# Reshaping a minibinder against Endonuclease I

The target is bacterial Endonuclease I.

Target sequence: MTNIKAFVSEYFDENKNKTDKEAYYKGVNKNNASELSALLASTHKTKLTYKPSLYVYPVVDKQPSNKITSVYSGIEYTLEELLQMDADVDMQRQKEIDKFISENPQRLIGDEELAFIEANLPYNCEHVVPQSWFNKEEPMRGDLHHLFACESGCNSYRSNHKYFDFKDYKEIIRDKCGKLEKQLFEPEKNRGVVARAVLYYLLRYTGTIKQYSTDDIKMLVNWHKAQKASLYELHRNQKIFELQGNRNPVIDFPEIAEKLTFAV

Starting binder: MVKIEVKTKDGKELIFQIWVIEVKGKKPFPLIIIKKDGKAYGILFRVVEFFVRFLRYIQKSLDEESAKEFEEVIKKFEKL

The two are predicted to dock like this:
Amino acid sequence: MTNIKAFVSEYFDENKNKTDKEAYYKGVNKNNASELSALLASTHKTKLTYKPSLYVYPVVDKQPSNKITSVYSGIEYTLEELLQMDADVDMQRQKEIDKFISENPQRLIGDEELAFIEANLPYNCEHVVPQSWFNKEEPMRGDLHHLFACESGCNSYRSNHKYFDFKDYKEIIRDKCGKLEKQLFEPEKNRGVVARAVLYYLLRYTGTIKQYSTDDIKMLVNWHKAQKASLYELHRNQKIFELQGNRNPVIDFPEIAEKLTFAV
Amino acid sequence: MVKIEVKTKDGKELIFQIWVIEVKGKKPFPLIIIKKDGKAYGILFRVVEFFVRFLRYIQKSLDEESAKEFEEVIKKFEKL
């Protein structure tokens, strides 16, 4: 048990985060969207494929309670429940890898062997910036900064609809996921969380989507201000940095969101 | 998380990132990410014995210095 403690990741290492954050933004004007965009692109060294069962559920999206919360509805799942959905497929895959190894003891590891080893598992994960808006292109599709746990019902309910502030939101009976009307969606929970993910996307991938206007961006900045980033989002930012190499600046420096000019 | 940079016998460079995912009431699940040439290959192992055999297989491809470093990691998991 104690021999593997170094392999156990702390939920959030505050001292390491402070050091890493200072080094990451050194020499960069955090109030300049173009400089941030260049930093986010150049430090995105590992372009992950879309694999939520590997990256999102077990690492990135855990709450301090070790549960996973669906982004729109707030419904909680245990990690075991989510991993159980893929357990039979994962075990079959592991047995196939073990058989391959035992039958091919002379083969050295290379690209073909790595491709055979990797599994592509379908799962319900929310793209906060919908895949159809960027034609499902990489590295946007696998970018963890805008991927969140979401049950299939809310994922389908939101579909690819734009975020919106409905005037009558509090006056109506809503779905557990939020309100949908005429291809516009307001989440029931986590407006600040999804706003910060969109703002990251606009910095990292400037000019790749056209769906948000200047007024929409003001709305997202207001959502960001109204719900401050929690320990959960600090954890996400730290773990995504470890996995793919870049950070979300509006989590690291919440105050810059009002000062930045987000280009669409 | 433990990060290990290694070189294969034929001179290729690999980066391994290894996590242990704690699952209540179960033995820990090793998560390994193998990075090569800007691509990442991730595997979540649900059985530690399969993970150890996988690491032993990888070790055969590594140069002598990298294989020694890998041996230290493998021994920690064999004791589970």

Every structure and binding outcome here comes from a model's predictions, and none is measured in the lab.

## The fourth strand

The first mutant is Y41W, on the binder's fourth strand, where Tyr41 rests against the target's Leu114. The substitution is predicted to leave binding about as tight as before. Tryptophan keeps Leu114 and also reaches the target's Glu118, to no evident benefit, so the starting design remains the running best.

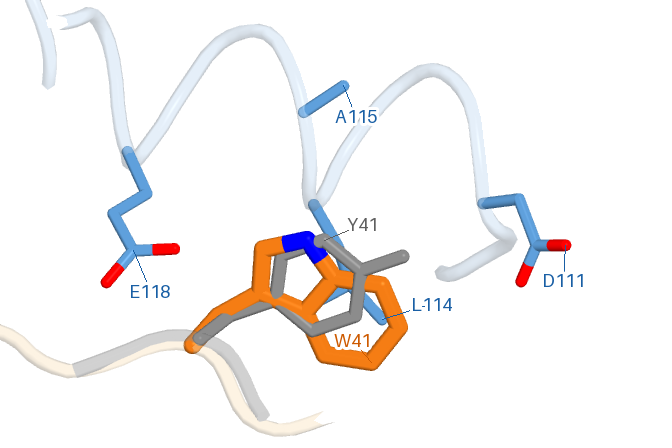
Y41W near the target's Leu114 and Glu118, with the old side chain in gray, the new one in orange and target residues in blue. These views use one predicted model apiece and draw its polar contacts as dashes; the discussion ignores those that don't recur across predictions.

Next door, A40G removes a methyl group that only grazes the target's Thr46, Leu48, Tyr55 and Glu118. Our model estimates that this boosts binding greatly. The backbone of Gly40 hydrogen-bonds to the target's Lys47 and Thr49, while the binder's Trp19 gains contact with Ser9, Lys239 and Glu242. Losing the methyl probably lets the strand settle close enough to pair backbones. A40G becomes the running best.

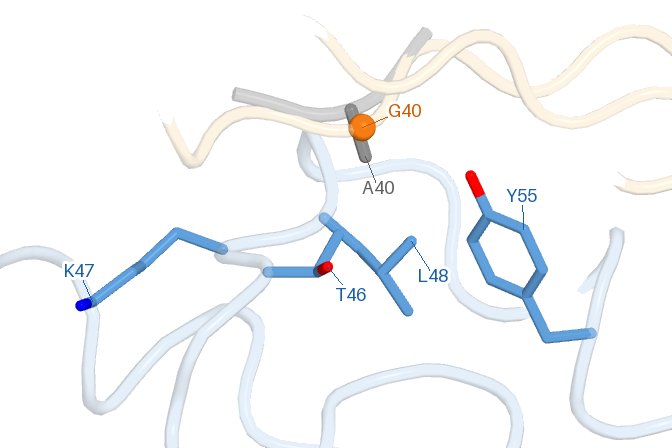
A40G beside the target's Thr46, Lys47, Leu48 and Tyr55.

## The N-terminal patch and the long helix

F77K changes a ring in the binder's second helix that lies against the target's Ile4 and Phe7. For this variant, predicted affinity falls sharply. Lysine hardly reaches Ile4, the binder's Ile18 loses Phe7, and its Val20 loses a backbone hydrogen bond to that residue. A flexible, charged side chain seems a poor way to hold this hydrophobic cluster together.

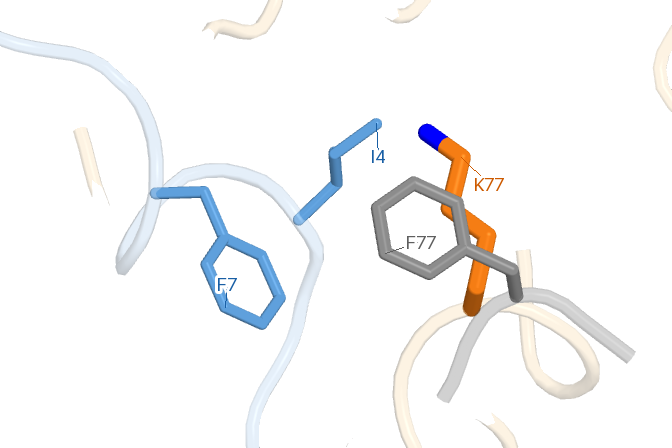
F77K with the target's Ile4 and Phe7.

E22W/F77L pairs a substitution at the same position with one at the binder's Glu22, a loop residue touching the target's Val8. The pair is expected to leave the binder holding much less tightly. Leu77 keeps Phe7 but not Ile4, Trp22 merely brushes the target's Leu79, and Val20 again loses its hydrogen bond. Either substitution could be responsible.

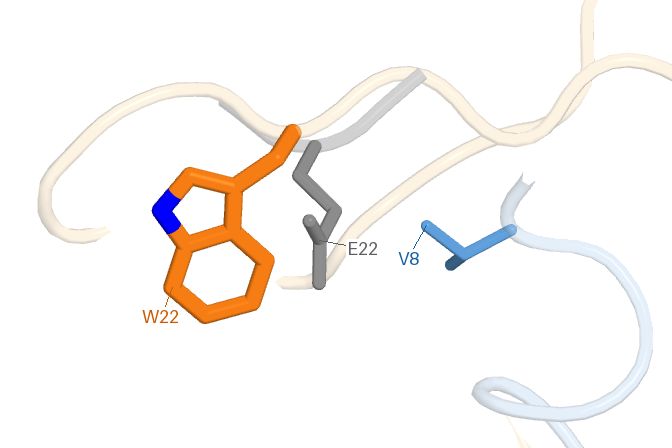
E22W with the target's Val8.

R46S replaces a binder loop arginine that lies along the target's Leu83, Ala87 and Asp90, making a salt bridge to Asp90 and hydrogen bonds to Gln94 and the Leu83 backbone. Our model estimates that binding is greatly diminished. Serine bonds only to Gln94, and the binder's Leu44 loses its own bond to that residue. Arginine's reach and positive charge both appear to suit this long target helix.

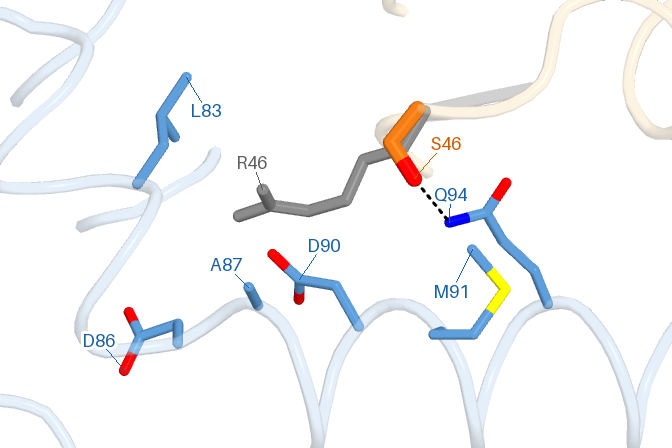
R46S among the target's Leu83, Ala87, Asp90 and Gln94.

In V47L/F77Y, the binder's Val47 starts out against the target's Met91, and Phe77 against Ile4 and Phe7. Computed affinity drops far below that of the running best. Leu47 retains Met91, but Tyr77 touches only Phe7, and the binder's first two residues lose contacts with the target's N-terminal region. The added hydroxyl may unsettle that cluster, though V47L could share the blame.

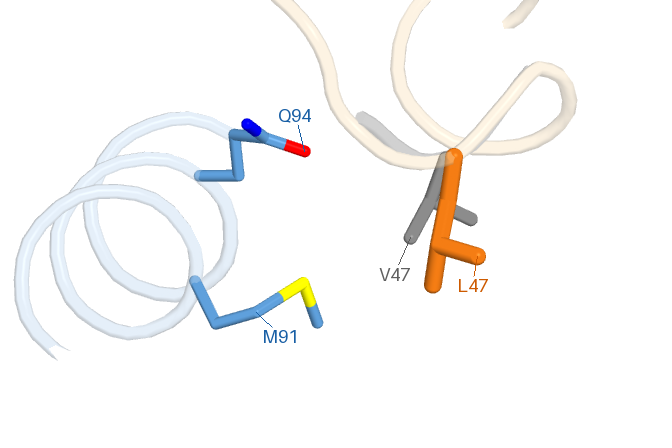
V47L beside the target's Met91 and Gln94.

I18A shortens a side chain on the binder's second strand that also leans on the target's Phe7. It is predicted to weaken binding severely. The model cannot place this mutant on the target with confidence, so there are no new contacts to read. Isoleucine may be needed to enclose Phe7, to support the binder's own fold, or both.

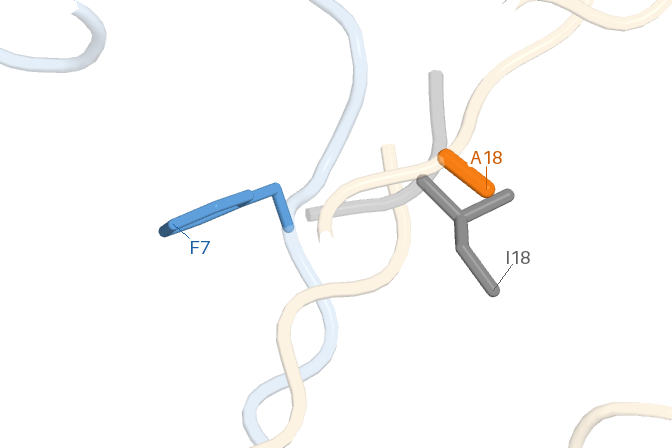
I18A with the target's Phe7.

## The hydrophobic middle of the interface

I33M/F54W alters the binder's Ile33, a third-strand residue touching the target's Tyr55 and Leu243, and Phe54, a first-helix residue touching Ile97 and Ile117. Our model estimates a large loss of binding. Met33 adds the target's Leu48 and Trp54 adds Ile101 and Ile109, but the binder's Trp19 loses Ser9, Lys239 and Glu242. Added bulk at either position may shift the binder, trading one set of contacts for another.

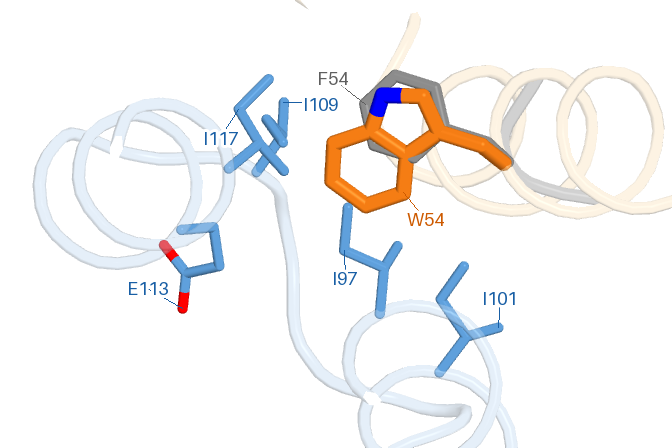
F54W among the target's Ile97, Ile101, Ile109 and Ile117.

L44H sits on the binder's fourth strand, where the backbone of Leu44 hydrogen-bonds to the target's Gln94. For this variant, modelled affinity falls steeply. Histidine touches the target's Leu54 and hydrogen-bonds to its backbone and to Asp90, but the Gln94 bond is gone. The new bonds probably do not repay the cost of putting a polar ring in a partly hydrophobic spot.

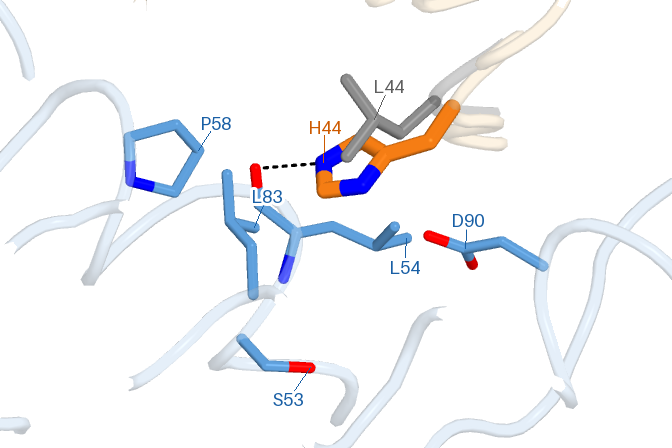
L44H near the target's Leu54, Leu83 and Asp90.

## The loops and edges

K24D/K39Y replaces two binder lysines: Lys24, whose loop backbone hydrogen-bonds to the target's Glu80, and Lys39, which touches Thr49 from the fourth strand. Together they are predicted to tighten binding. Tyr39 lies against the target's Lys47, and while Asp24 scarcely meets Glu80, the binder's Lys26 now forms a salt bridge with it. The binder's Asp37 also no longer sits close to the like-charged Asp111. Better charge pairing may outweigh the loss of Gly40's bonds to Thr49, though neither substitution can be credited alone. Both join A40G in the running best.

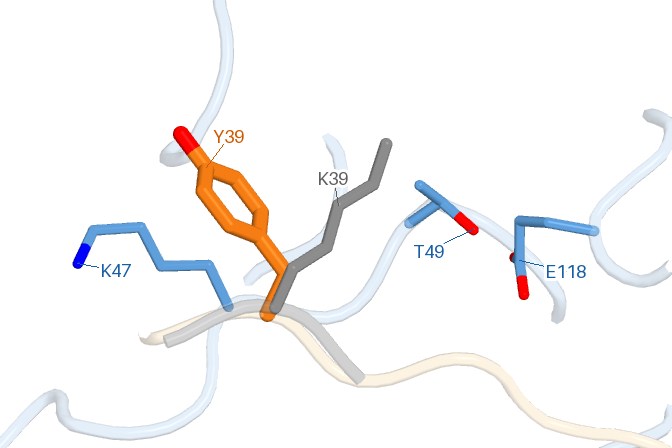
K39Y with the target's Lys47, Thr49 and Glu118.

V23A/K76M changes the binder's Val23, a loop residue against the target's Glu80, and Lys76, a second-helix residue against Asn3. Our model estimates that the pair diminishes binding. Met76 finds the target's Met1, Thr2 and Phe7, but Ala23 only skims Leu79. The Lys26 salt bridge disappears, as do contacts between the binder's N-terminus and the target's Ala6, and these losses may outweigh the gains.

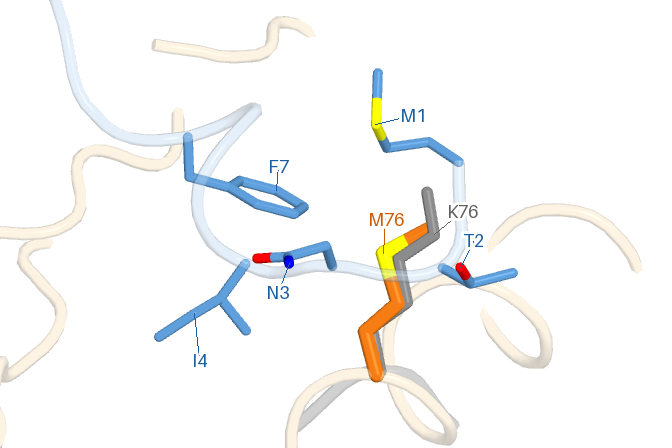
K76M near the target's Met1, Thr2, Asn3 and Phe7.

G40H puts a side chain on the binder's Gly40, which pairs its backbone with the target's Lys47. Predicted affinity falls far below that of the running best. Histidine touches the target's Thr46 and Leu48 and bonds to the Thr49 backbone, but the Lys47 pairing is lost. With alanine also faring much worse than glycine, this position seems to have little room for any side chain.

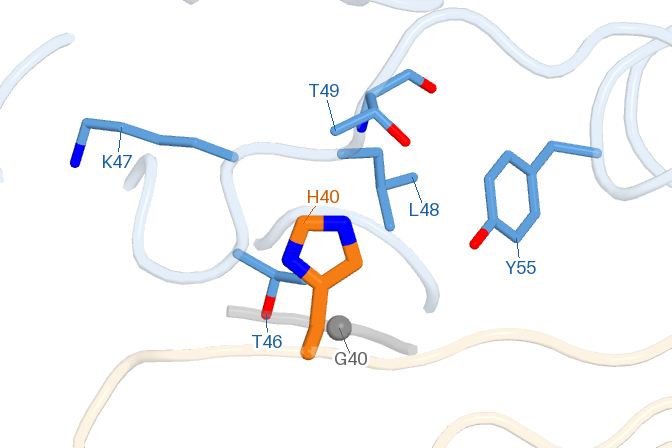
G40H among the target's Thr46, Lys47, Leu48 and Thr49.

K79S lies near the end of the binder's second helix, where Lys79 makes only glancing contact with the target's Asn3. Binding is expected to stay about as tight. Serine hydrogen-bonds to Asn3, but a bond on the rim probably just replaces one to water. The running best is unchanged.

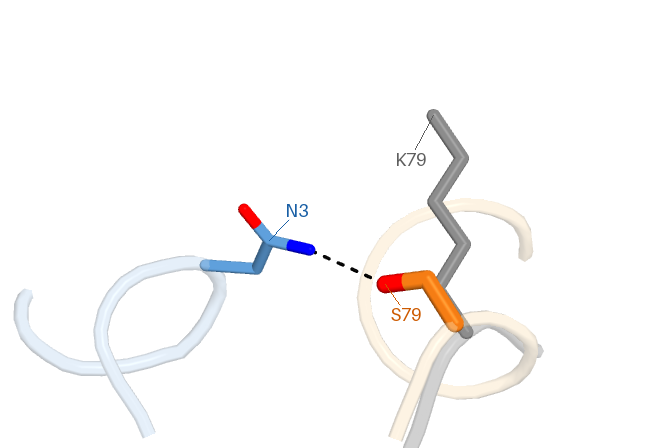
K79S with the target's Asn3.

I21K/Y39S swaps the binder's Ile21, on the second strand against the target's Pro58, and Tyr39, against Lys47. Our model estimates that binding is greatly reduced. It finds no reliable placement for this mutant, so contacts cannot explain the result. Burying a charge near Pro58 is one plausible cost, and removing the tyrosine ring is another.

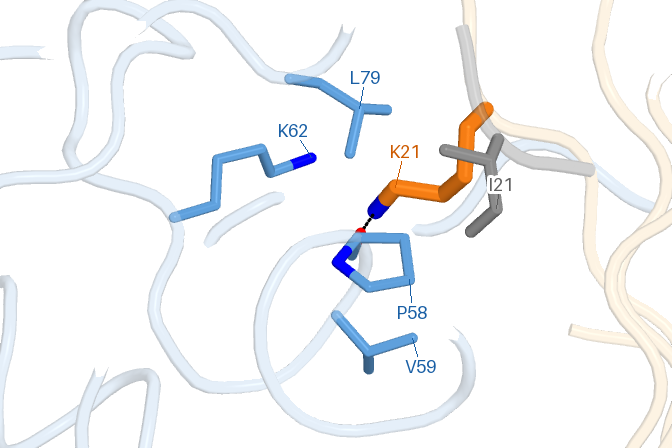
I21K near the target's Pro58, Val59, Lys62 and Leu79.

Y41H/F50Y changes two binder rings: Tyr41, against the target's Leu114 and Glu118, and Phe50, on the first helix against Met91, Gln94, Lys95 and Asp98. For this variant, computed affinity stays roughly level. His41 keeps Leu114 and hydrogen-bonds to Glu118, while Tyr50 retains all its neighbors but Met91. Both sites may tolerate other rings, or the two effects may cancel. Neither substitution is kept.

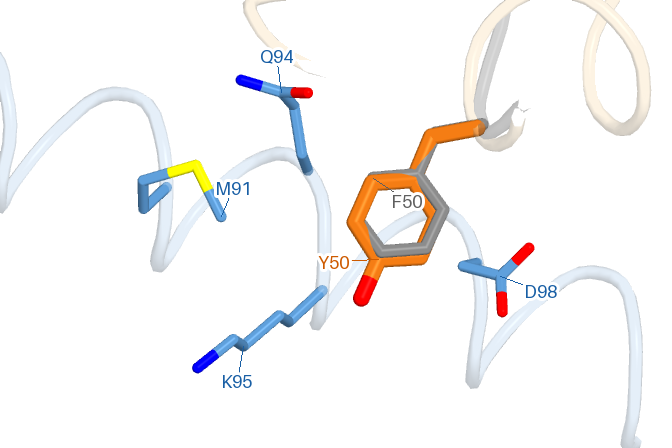
F50Y beside the target's Met91, Gln94, Lys95 and Asp98.

## The whole interface

The best design overall is K24D/K39Y/A40G. It is predicted to bind far better than the starting design, with a confidently modelled interface.

Final binder: MVKIEVKTKDGKELIFQIWVIEVDGKKPFPLIIIKKDGYGYGILFRVVEFFVRFLRYIQKSLDEESAKEFEEVIKKFEKL

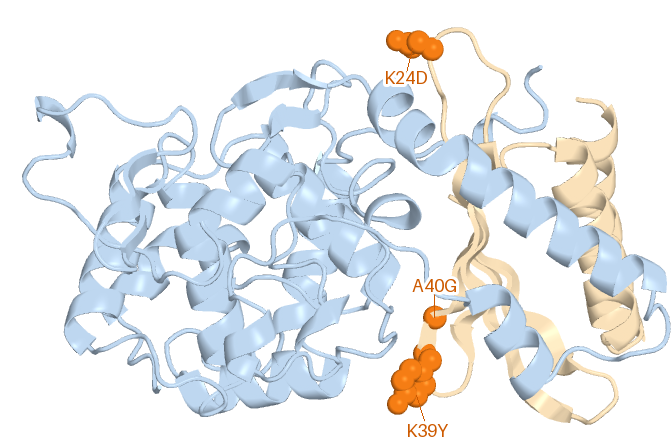
The final complex, with the target in pale blue, the binder in pale orange and side chains that differ from the start as orange spheres.

The predictions favor glycine at binder position 40, letting the backbone pair with the target's Lys47. They favor a hydrophobic cluster around the target's Ile4 and Phe7, including the binder's Ile18 and Phe77. Along the target's long helix, they prefer arginine at binder position 46 to reach Asp90, and leucine over histidine at 44.

Evidence from paired substitutions is less certain. It supports Asp24 together with Tyr39, which leaves the binder's Lys26 bridging to the target's Glu80, and suggests keeping the binder's Ile21, Val23, Ile33 and Phe54. Binder positions 41 and 79 appear more forgiving.

The predictions argue against a side chain at 40, against shortening 18 or 46, and against putting charge into the Phe7 cluster. They also caution against chasing extra contacts, since several mutants gain them locally, lose others elsewhere and are predicted to bind worse.